Side-chain replacements in a minibinder against LprB

The target is the putative lipoprotein LprB from Mycobacterium bovis.

Target sequence: CSDSGDNKPGATIPSTPANAEGRHGPFFPQCGGVSDQTVTELTRVTGLVNTAKNSVGCQWLAGGGILGPHFSFSWYRGSPIGRERKTEELSRASVEDINIDGHSGFIAIGNEPSLGDSLCEVGIQFSDDFIEWSVSFSQKPFPPPCDIAKELTRQSIANSK

Starting binder sequence: PEDVAAKLRRFMKEVLEAVRQDPSDMDPDERIDDYFIELIENTEDPEDRKFIIRFFKRIRLFVRFNL

Backbone model:
Amino acid sequence: CSDSGDNKPGATIPSTPANAEGRHGPFFPQCGGVSDQTVTELTRVTGLVNTAKNSVGCQWLAGGGILGPHFSFSWYRGSPIGRERKTEELSRASVEDINIDGHSGFIAIGNEPSLGDSLCEVGIQFSDDFIEWSVSFSQKPFPPPCDIAKELTRQSIANSK
Amino acid sequence: PEDVAAKLRRFMKEVLEAVRQDPSDMDPDERIDDYFIELIENTEDPEDRKFIIRFFKRIRLFVRFNL
């Protein structure tokens, strides 16, 4: 298998108190350092409301509410990206390897017959942590979701410490 | 339309309450994911199972943001 293959070590890698700091990646500012304005500009969705903003991530919804456009940044500290990849494989039309600015991860596409490839999620690994941007549209027209997800990810990586 | 949104809100509340009631000191993200695996495996109605899988990420995010 490759260096980032699907045969990850077992779910219970021995955790130790001394390894906690060596297993974490960089610090990510709130929302991955991405502003509400940037999300609006990239997605071209007006009326976005930042419905969650805390240490685990950020979420934006628009006037369509819970079934409308949905954008999120998530920071998973101490969670294996392989587990996330497996959940994507359950529900997404495709999941592929990706490398962004030297960091390995996955890119996943969700397809709706009436919309096409309206959802894209990018997850990027940093030691035992990962971040994930999720970009989901509910009606046409929309900009290419994977271009947006990759750009948001690039910005979060650039904003990390 | 409303049926989908109401159903999604129902599952969001159910998962949140289940995770909150779990006395485990396990990592919250792992608890949420373990609960989802169990939920999918134990849901007999195929439409409910498809719904849970389709909306997994939305439900997980809701739970993460409300713990």

All structures and binding outcomes here are computed predictions, not measurements.

Candidate 1. The R54K, K57G variant is predicted to bind about as well as the parent sequence, meaning the best design so far, here the starting one. In binder helix 3, Lys54 preserves arginine's salt bridge to target Glu112, while Gly57 gives up bridges to target Glu84, Glu88, Glu121 and Glu132. The contacts alone do not explain why this loss is tolerated. Neither replacement is kept.

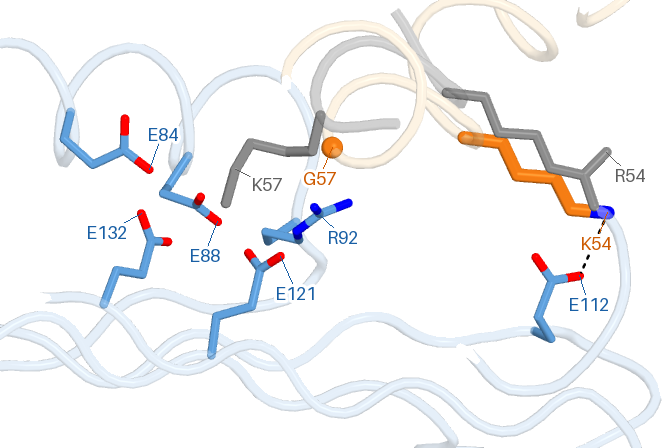
R54K and K57G, with old side chains in gray, new in orange, and target Glu84, Glu88, Arg92, Glu112, Glu121 and Glu132 in blue. Dashes in these pictures mark polar contacts in a single prediction; only those that persist from model to model count as bonds in the text.

Candidate 2. K57G alone is expected to show binding on par with the parent sequence. Removing the lysine abolishes its salt bridges to the target's glutamate cluster, but also its proximity to positively charged target Arg92. That repulsion, together with the cost of stripping water from charged groups, may offset what the bridges provide. The binder retains Lys57.

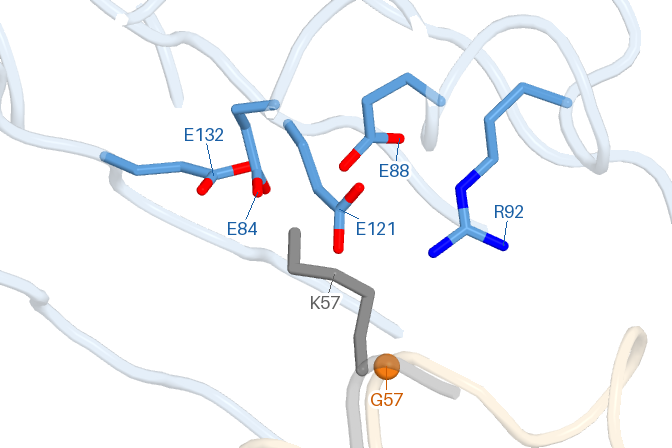
K57G with target Glu84, Glu88, Arg92, Glu121 and Glu132.

Candidate 3. For K57N with R58N, predicted affinity is far lower than for the parent sequence. Binder Asn57 trades the salt bridges for a hydrogen bond to target Glu121. Binder Arg58 hydrogen-bonds to the backbone of target Ile66 and lies against His70; Asn58 touches both but bonds to target Gln59 instead, and the binder shifts. The shorter side chains probably cannot hold the original arrangement, and both are dropped.

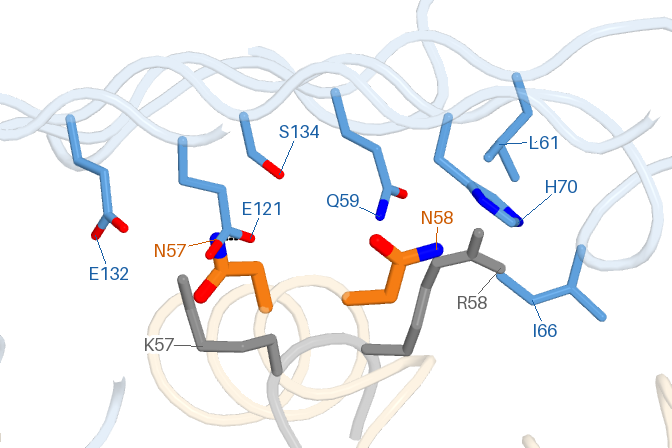
K57N and R58N with target residues including Gln59, Ile66, His70 and Glu121.

Candidate 4. D27T is expected to leave binding as it is. In the binder loop before helix 2, Asp27 only grazes target Ser79, and threonine makes similarly faint contact with target Asn19. The position seems to contribute little in this setting, and the parent sequence stands.

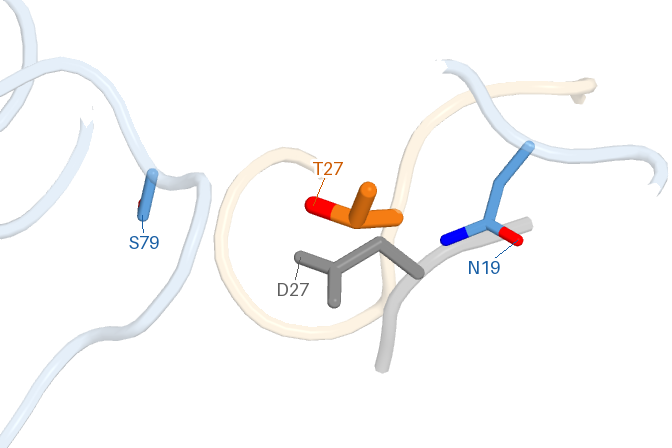
D27T with target Asn19 and Ser79.

Candidate 5. F55L: probably a worse binder, by prediction. Phe55 in binder helix 3 rests against Leu67 in a target loop, whereas leucine finds no lasting contact. Both are hydrophobic, so the reach and breadth of the ring may be what matters. Phe55 stays.

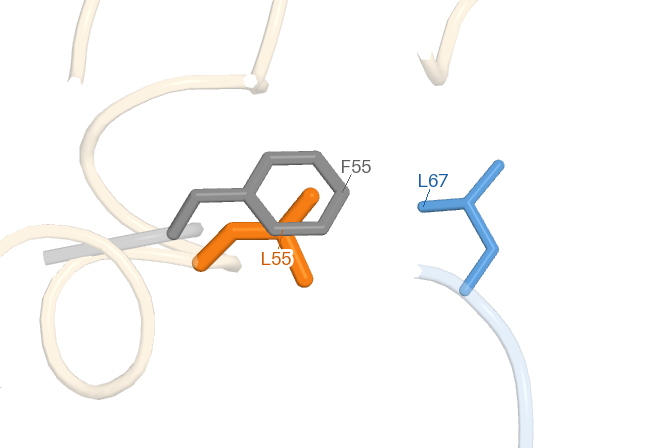
F55L with target Leu67.

Candidate 6. M12V with R58Y in the binder greatly weakens modelled binding. In helix 1, the shorter Val12 loses methionine's contact with target Ile66. Binder Tyr58 lies against target Gln59, Leu61 and Ile66 but lacks arginine's backbone hydrogen bond. The binder shifts, and its Ala5 and Phe55 leave target Leu67. Either replacement could loosen the hold on this loop, and neither is kept.

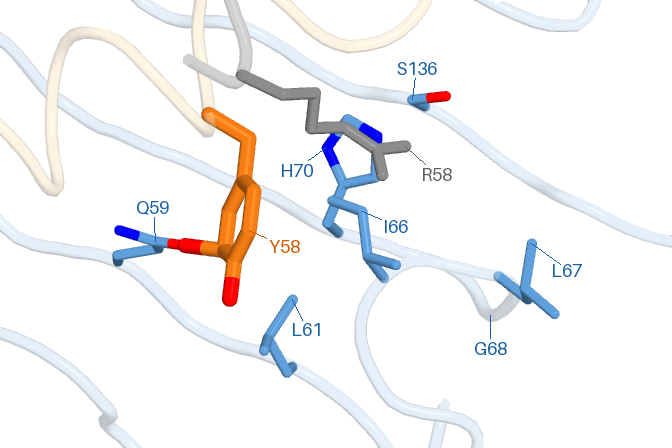
R58Y with target residues including Gln59, Leu61, Ile66 and His70.

Candidate 7. Toward the target, the R58N variant is predicted to be a worse binder than the parent sequence. Asparagine hydrogen-bonds to target His70 rather than the Ile66 backbone. The binder again shifts, and its Ala5, Arg9 and Met12 lose their contacts with that loop, suggesting that the long arginine helps position it. The larger penalty in candidate 3 implies that K57N adds harm in that pairing. Arg58 stays.

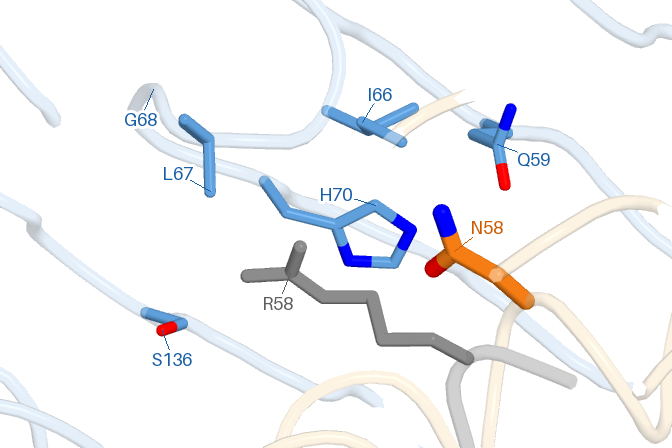
R58N with target residues including Gln59, Ile66, Leu67 and His70.

Candidate 8. The D29Y variant is predicted to show far weaker binding than the parent sequence. Asp29 in binder helix 2 sits against target Tyr76. With tyrosine, the binder cannot be placed reliably on the target, so there are no new contacts to interpret. Crowding by the large ring is one possible cause, and the replacement is discarded.

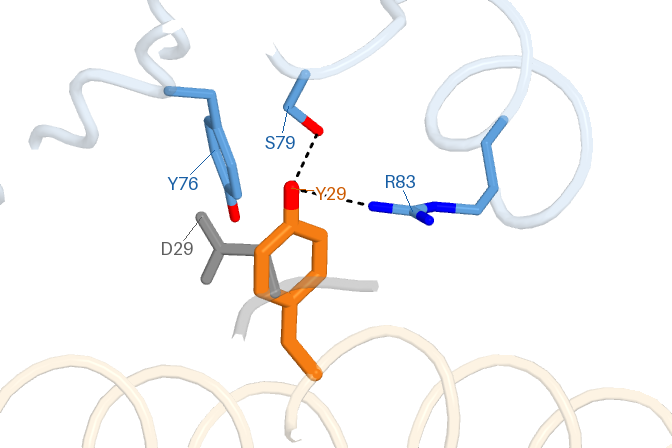
D29Y with target Tyr76, Ser79 and Arg83.

Candidate 9. For A5P, computed affinity is lower than for the parent sequence. Proline touches target Leu67 as alanine does, but binder Arg9 leaves target Ile66, and more distant contacts rearrange. Proline lacks the amide hydrogen used in helical hydrogen bonding and may distort binder helix 1. Ala5 stays.

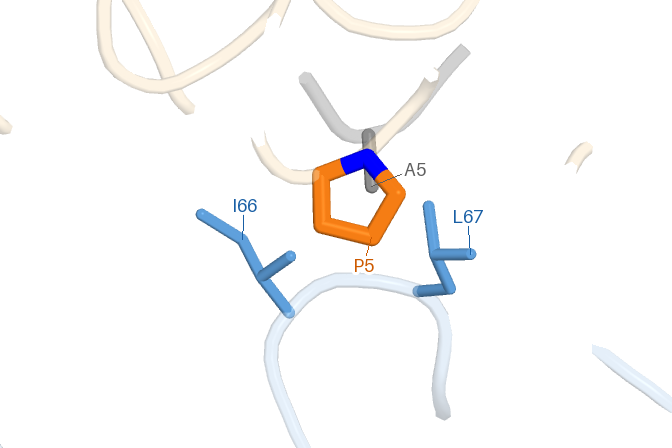
A5P with target Ile66 and Leu67.

Candidate 10. R60K is expected to improve binding. In binder helix 3, lysine keeps the salt bridge to target Glu84 and rests against target Tyr76, where arginine makes a hydrogen bond. Elsewhere, binder Asp27 gains a salt bridge to target Arg83, while binder Met12 leaves target Ile66. The smaller charged group may let the neighboring surfaces settle together more favorably. R60K enters the parent sequence.

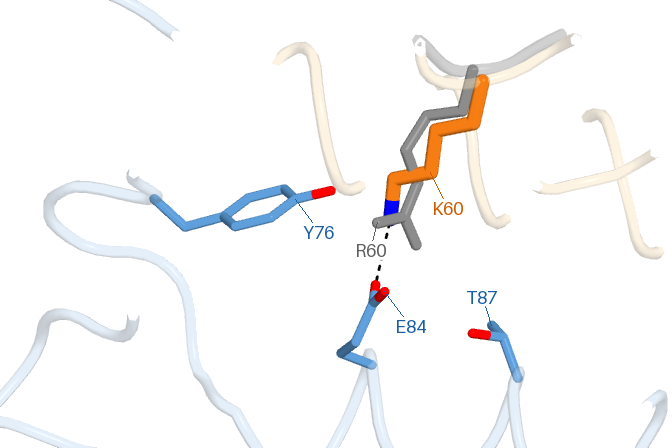
R60K with target Tyr76, Glu84 and Thr87.

Candidate 11. F56Y: a worse binder in the prediction. The ring in binder helix 3 still meets target Thr87, and now also touches target Arg92 and hydrogen-bonds to Glu88. However, binder Ala5 and Arg9 lose their contacts with target Leu67 and Ile66. Accommodating the hydroxyl may cost more than its hydrogen bond returns, and Phe56 stays.

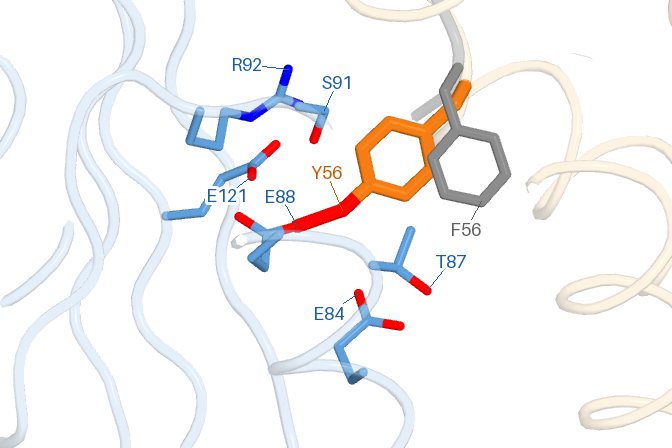
F56Y with target residues including Thr87, Glu88 and Arg92.

Candidate 12. V4F in binder helix 1 leaves modelled binding about the same. Valine and phenylalanine both lean on target Leu67. A small hydrophobic side chain appears sufficient at this end of the helix, and the replacement is not carried forward.

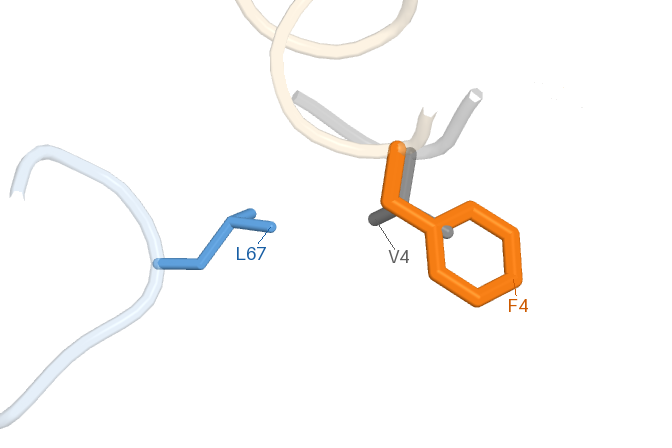
V4F with target Leu67.

Candidate 13. The R64L variant is predicted to be as good a binder as the parent sequence. Near the end of binder helix 3, Arg64 hydrogen-bonds to the backbones of target Val56 and Trp75 and lies against Val56 and Tyr76. Leucine loses the bonds but preserves the packing, which suggests that nonpolar contact can suffice here. The parent sequence is unchanged.

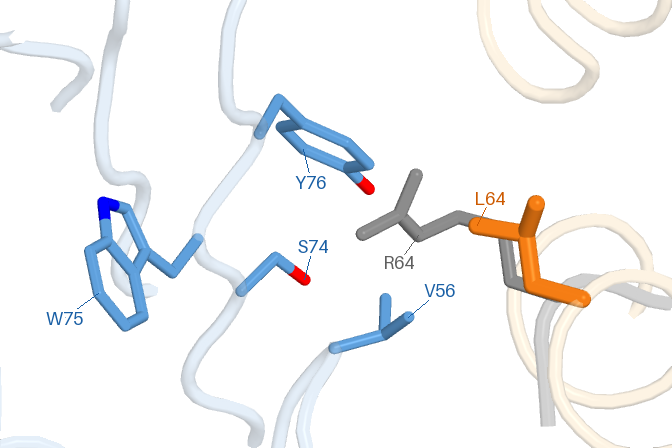
R64L with target Val56, Ser74, Trp75 and Tyr76.

Candidate 14. The R9E variant is expected to bind on par with the parent sequence. Arg9 in binder helix 1 lies along target Ile66, which glutamate only brushes, while binder Met12 regains contact there. The charge reversal is plausibly tolerated because the arginine has no salt bridge to the target to lose. R9E is not kept.

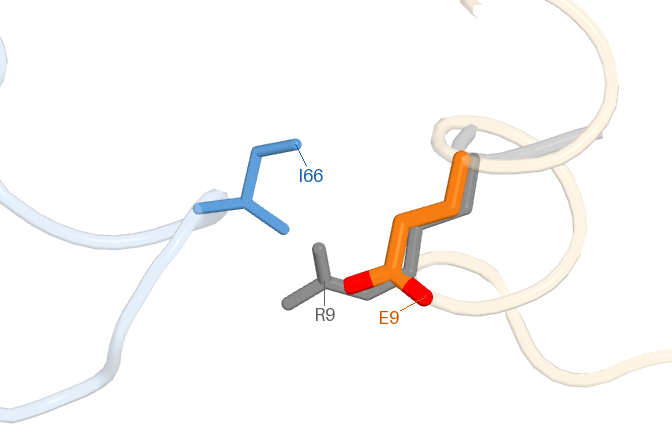
R9E with target Ile66.

Candidate 15. For R64I, predicted affinity is slightly lower than for the parent sequence. Like leucine, isoleucine gives up the backbone hydrogen bonds and retains contact with target Tyr76, but it also loses the packing against target Val56. Branching close to the backbone may make it less able to span both residues. Arg64 stays.

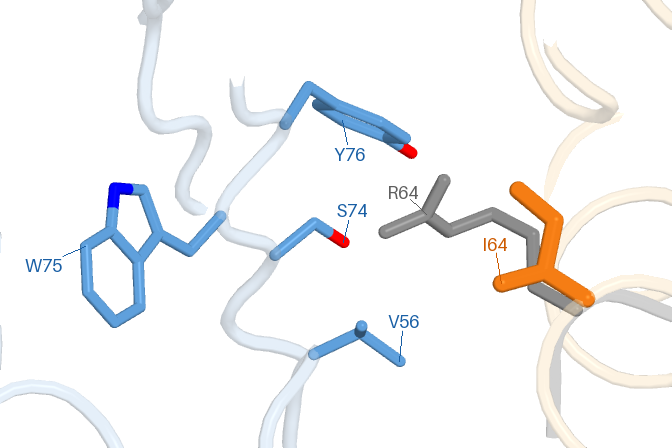
R64I with target Val56, Ser74, Trp75 and Tyr76.

Candidate 16. D27E is expected to improve binding. With R60K in place, either acid in this binder loop forms a salt bridge to target Arg83. Glutamate's extra methylene may let the pair form with less strain. Across the interface, binder Met12 returns to target Ile66, and binder Arg58 exchanges a hydrogen bond to the target Gly68 backbone for one to His70. D27E joins R60K in the parent sequence.

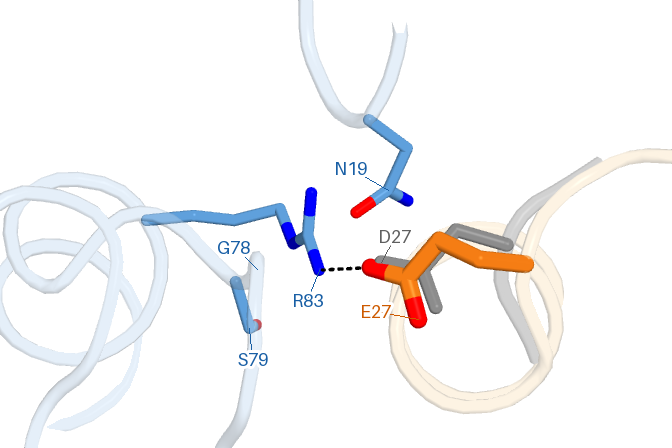
D27E with target Asn19, Gly78, Ser79 and Arg83.

Candidate 17. K57Y: a worse binder, as modelled. Tyrosine hydrogen-bonds to target Glu132 and touches Ser134, but lysine's salt bridges disappear, as does the contact of binder Phe56 with target Thr87. Since glycine is tolerated here in the starting design, lost charge alone is an unlikely explanation. A bulky neutral ring among the target's acids is the likelier problem. Lys57 stays.

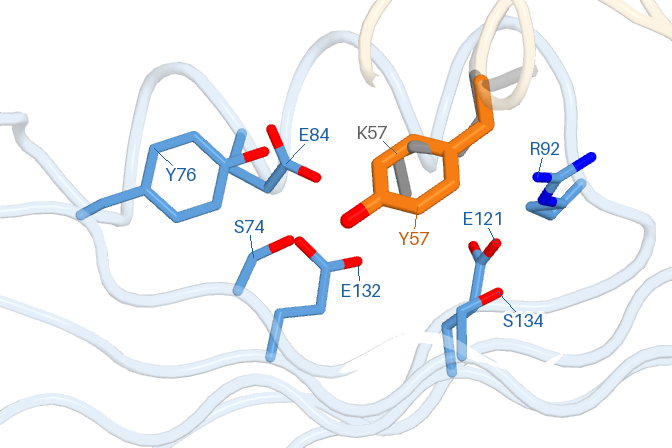
K57Y with target residues including Glu84, Glu121, Glu132 and Ser134.

Candidate 18. I37Y with E41D in binder helix 2 strengthens predicted binding. Neither original residue has a persistent target contact. Tyr37 now reaches target Thr87, while Asp41 still has no steady partner, and binder Phe36 and Ile53 gain contact with target Leu90. Broader packing along this target helix may explain the gain, although neither replacement is tested alone. Both enter the parent sequence.

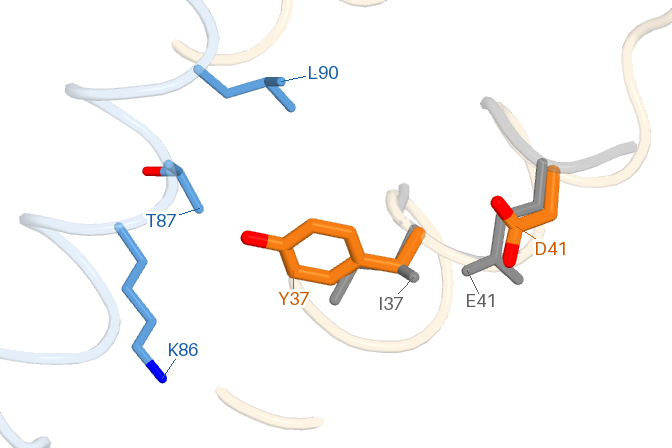
I37Y and E41D with target Lys86, Thr87 and Leu90.

Candidate 19. The R31K, R54K variant is predicted to bind the target as well as the parent sequence does. Position 31 in binder helix 2 has no lasting target contact with either side chain. Binder Lys54 maintains the salt bridge to target Glu112 and adds a backbone hydrogen bond with target Arg92. Conserving the charge appears sufficient, and neither replacement is kept.

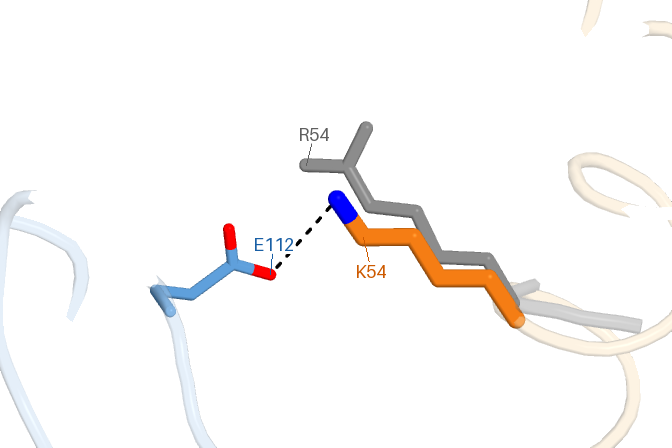
R54K with target Glu112.

The best design overall is candidate 18, which carries D27E, I37Y, E41D and R60K. It is predicted to bind far better than the starting design, and its interface is modelled with confidence.

Final binder sequence: PEDVAAKLRRFMKEVLEAVRQDPSDMEPDERIDDYFYELIDNTEDPEDRKFIIRFFKRIKLFVRFNL

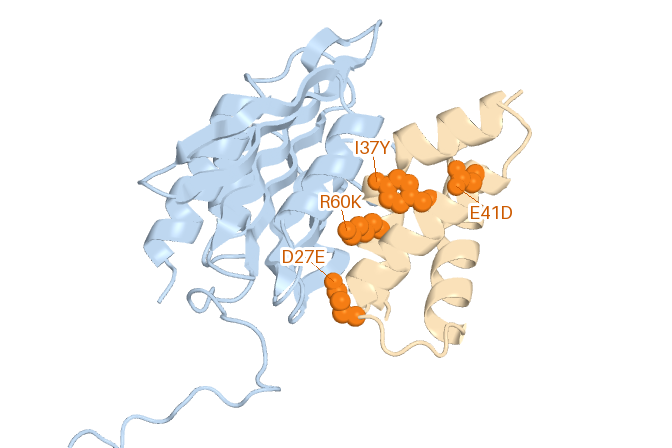
The final complex, with the target in pale blue, the binder in pale orange and the side chains that differ from the start as orange spheres.

The predictions favor a binder that holds the target's Ile66 and Leu67 loop with an intact helix 1, arginine at position 58 and probably phenylalanine at 55. Binder Arg58 combines a backbone hydrogen bond with packing against target His70, and every candidate replacing it shifts and fares worse. Binder positions 4 and 9 are more permissive.

Along the target helix from Arg83 to Ser91, the predictions favor binder Glu27 opposite Arg83, binder Lys60 opposite Glu84, and packing from binder Phe36, Tyr37, Ile53 and Phe56 over Thr87 and Leu90, with Tyr37 assessed only alongside Asp41. Elsewhere, either arginine or lysine at binder position 54 serves target Glu112, and position 64 suits a side chain that spans target Val56 and Tyr76, as arginine and leucine do.

In the binder, the predictions disfavor proline at position 5 and tyrosine at 56, 57 and especially 29, where the small aspartate is preferred. Fit appears to matter more than the mere presence of polar contacts: the salt bridges of binder Lys57 can be lost without a predicted penalty, while a new hydrogen bond from Tyr56 accompanies weaker predicted binding.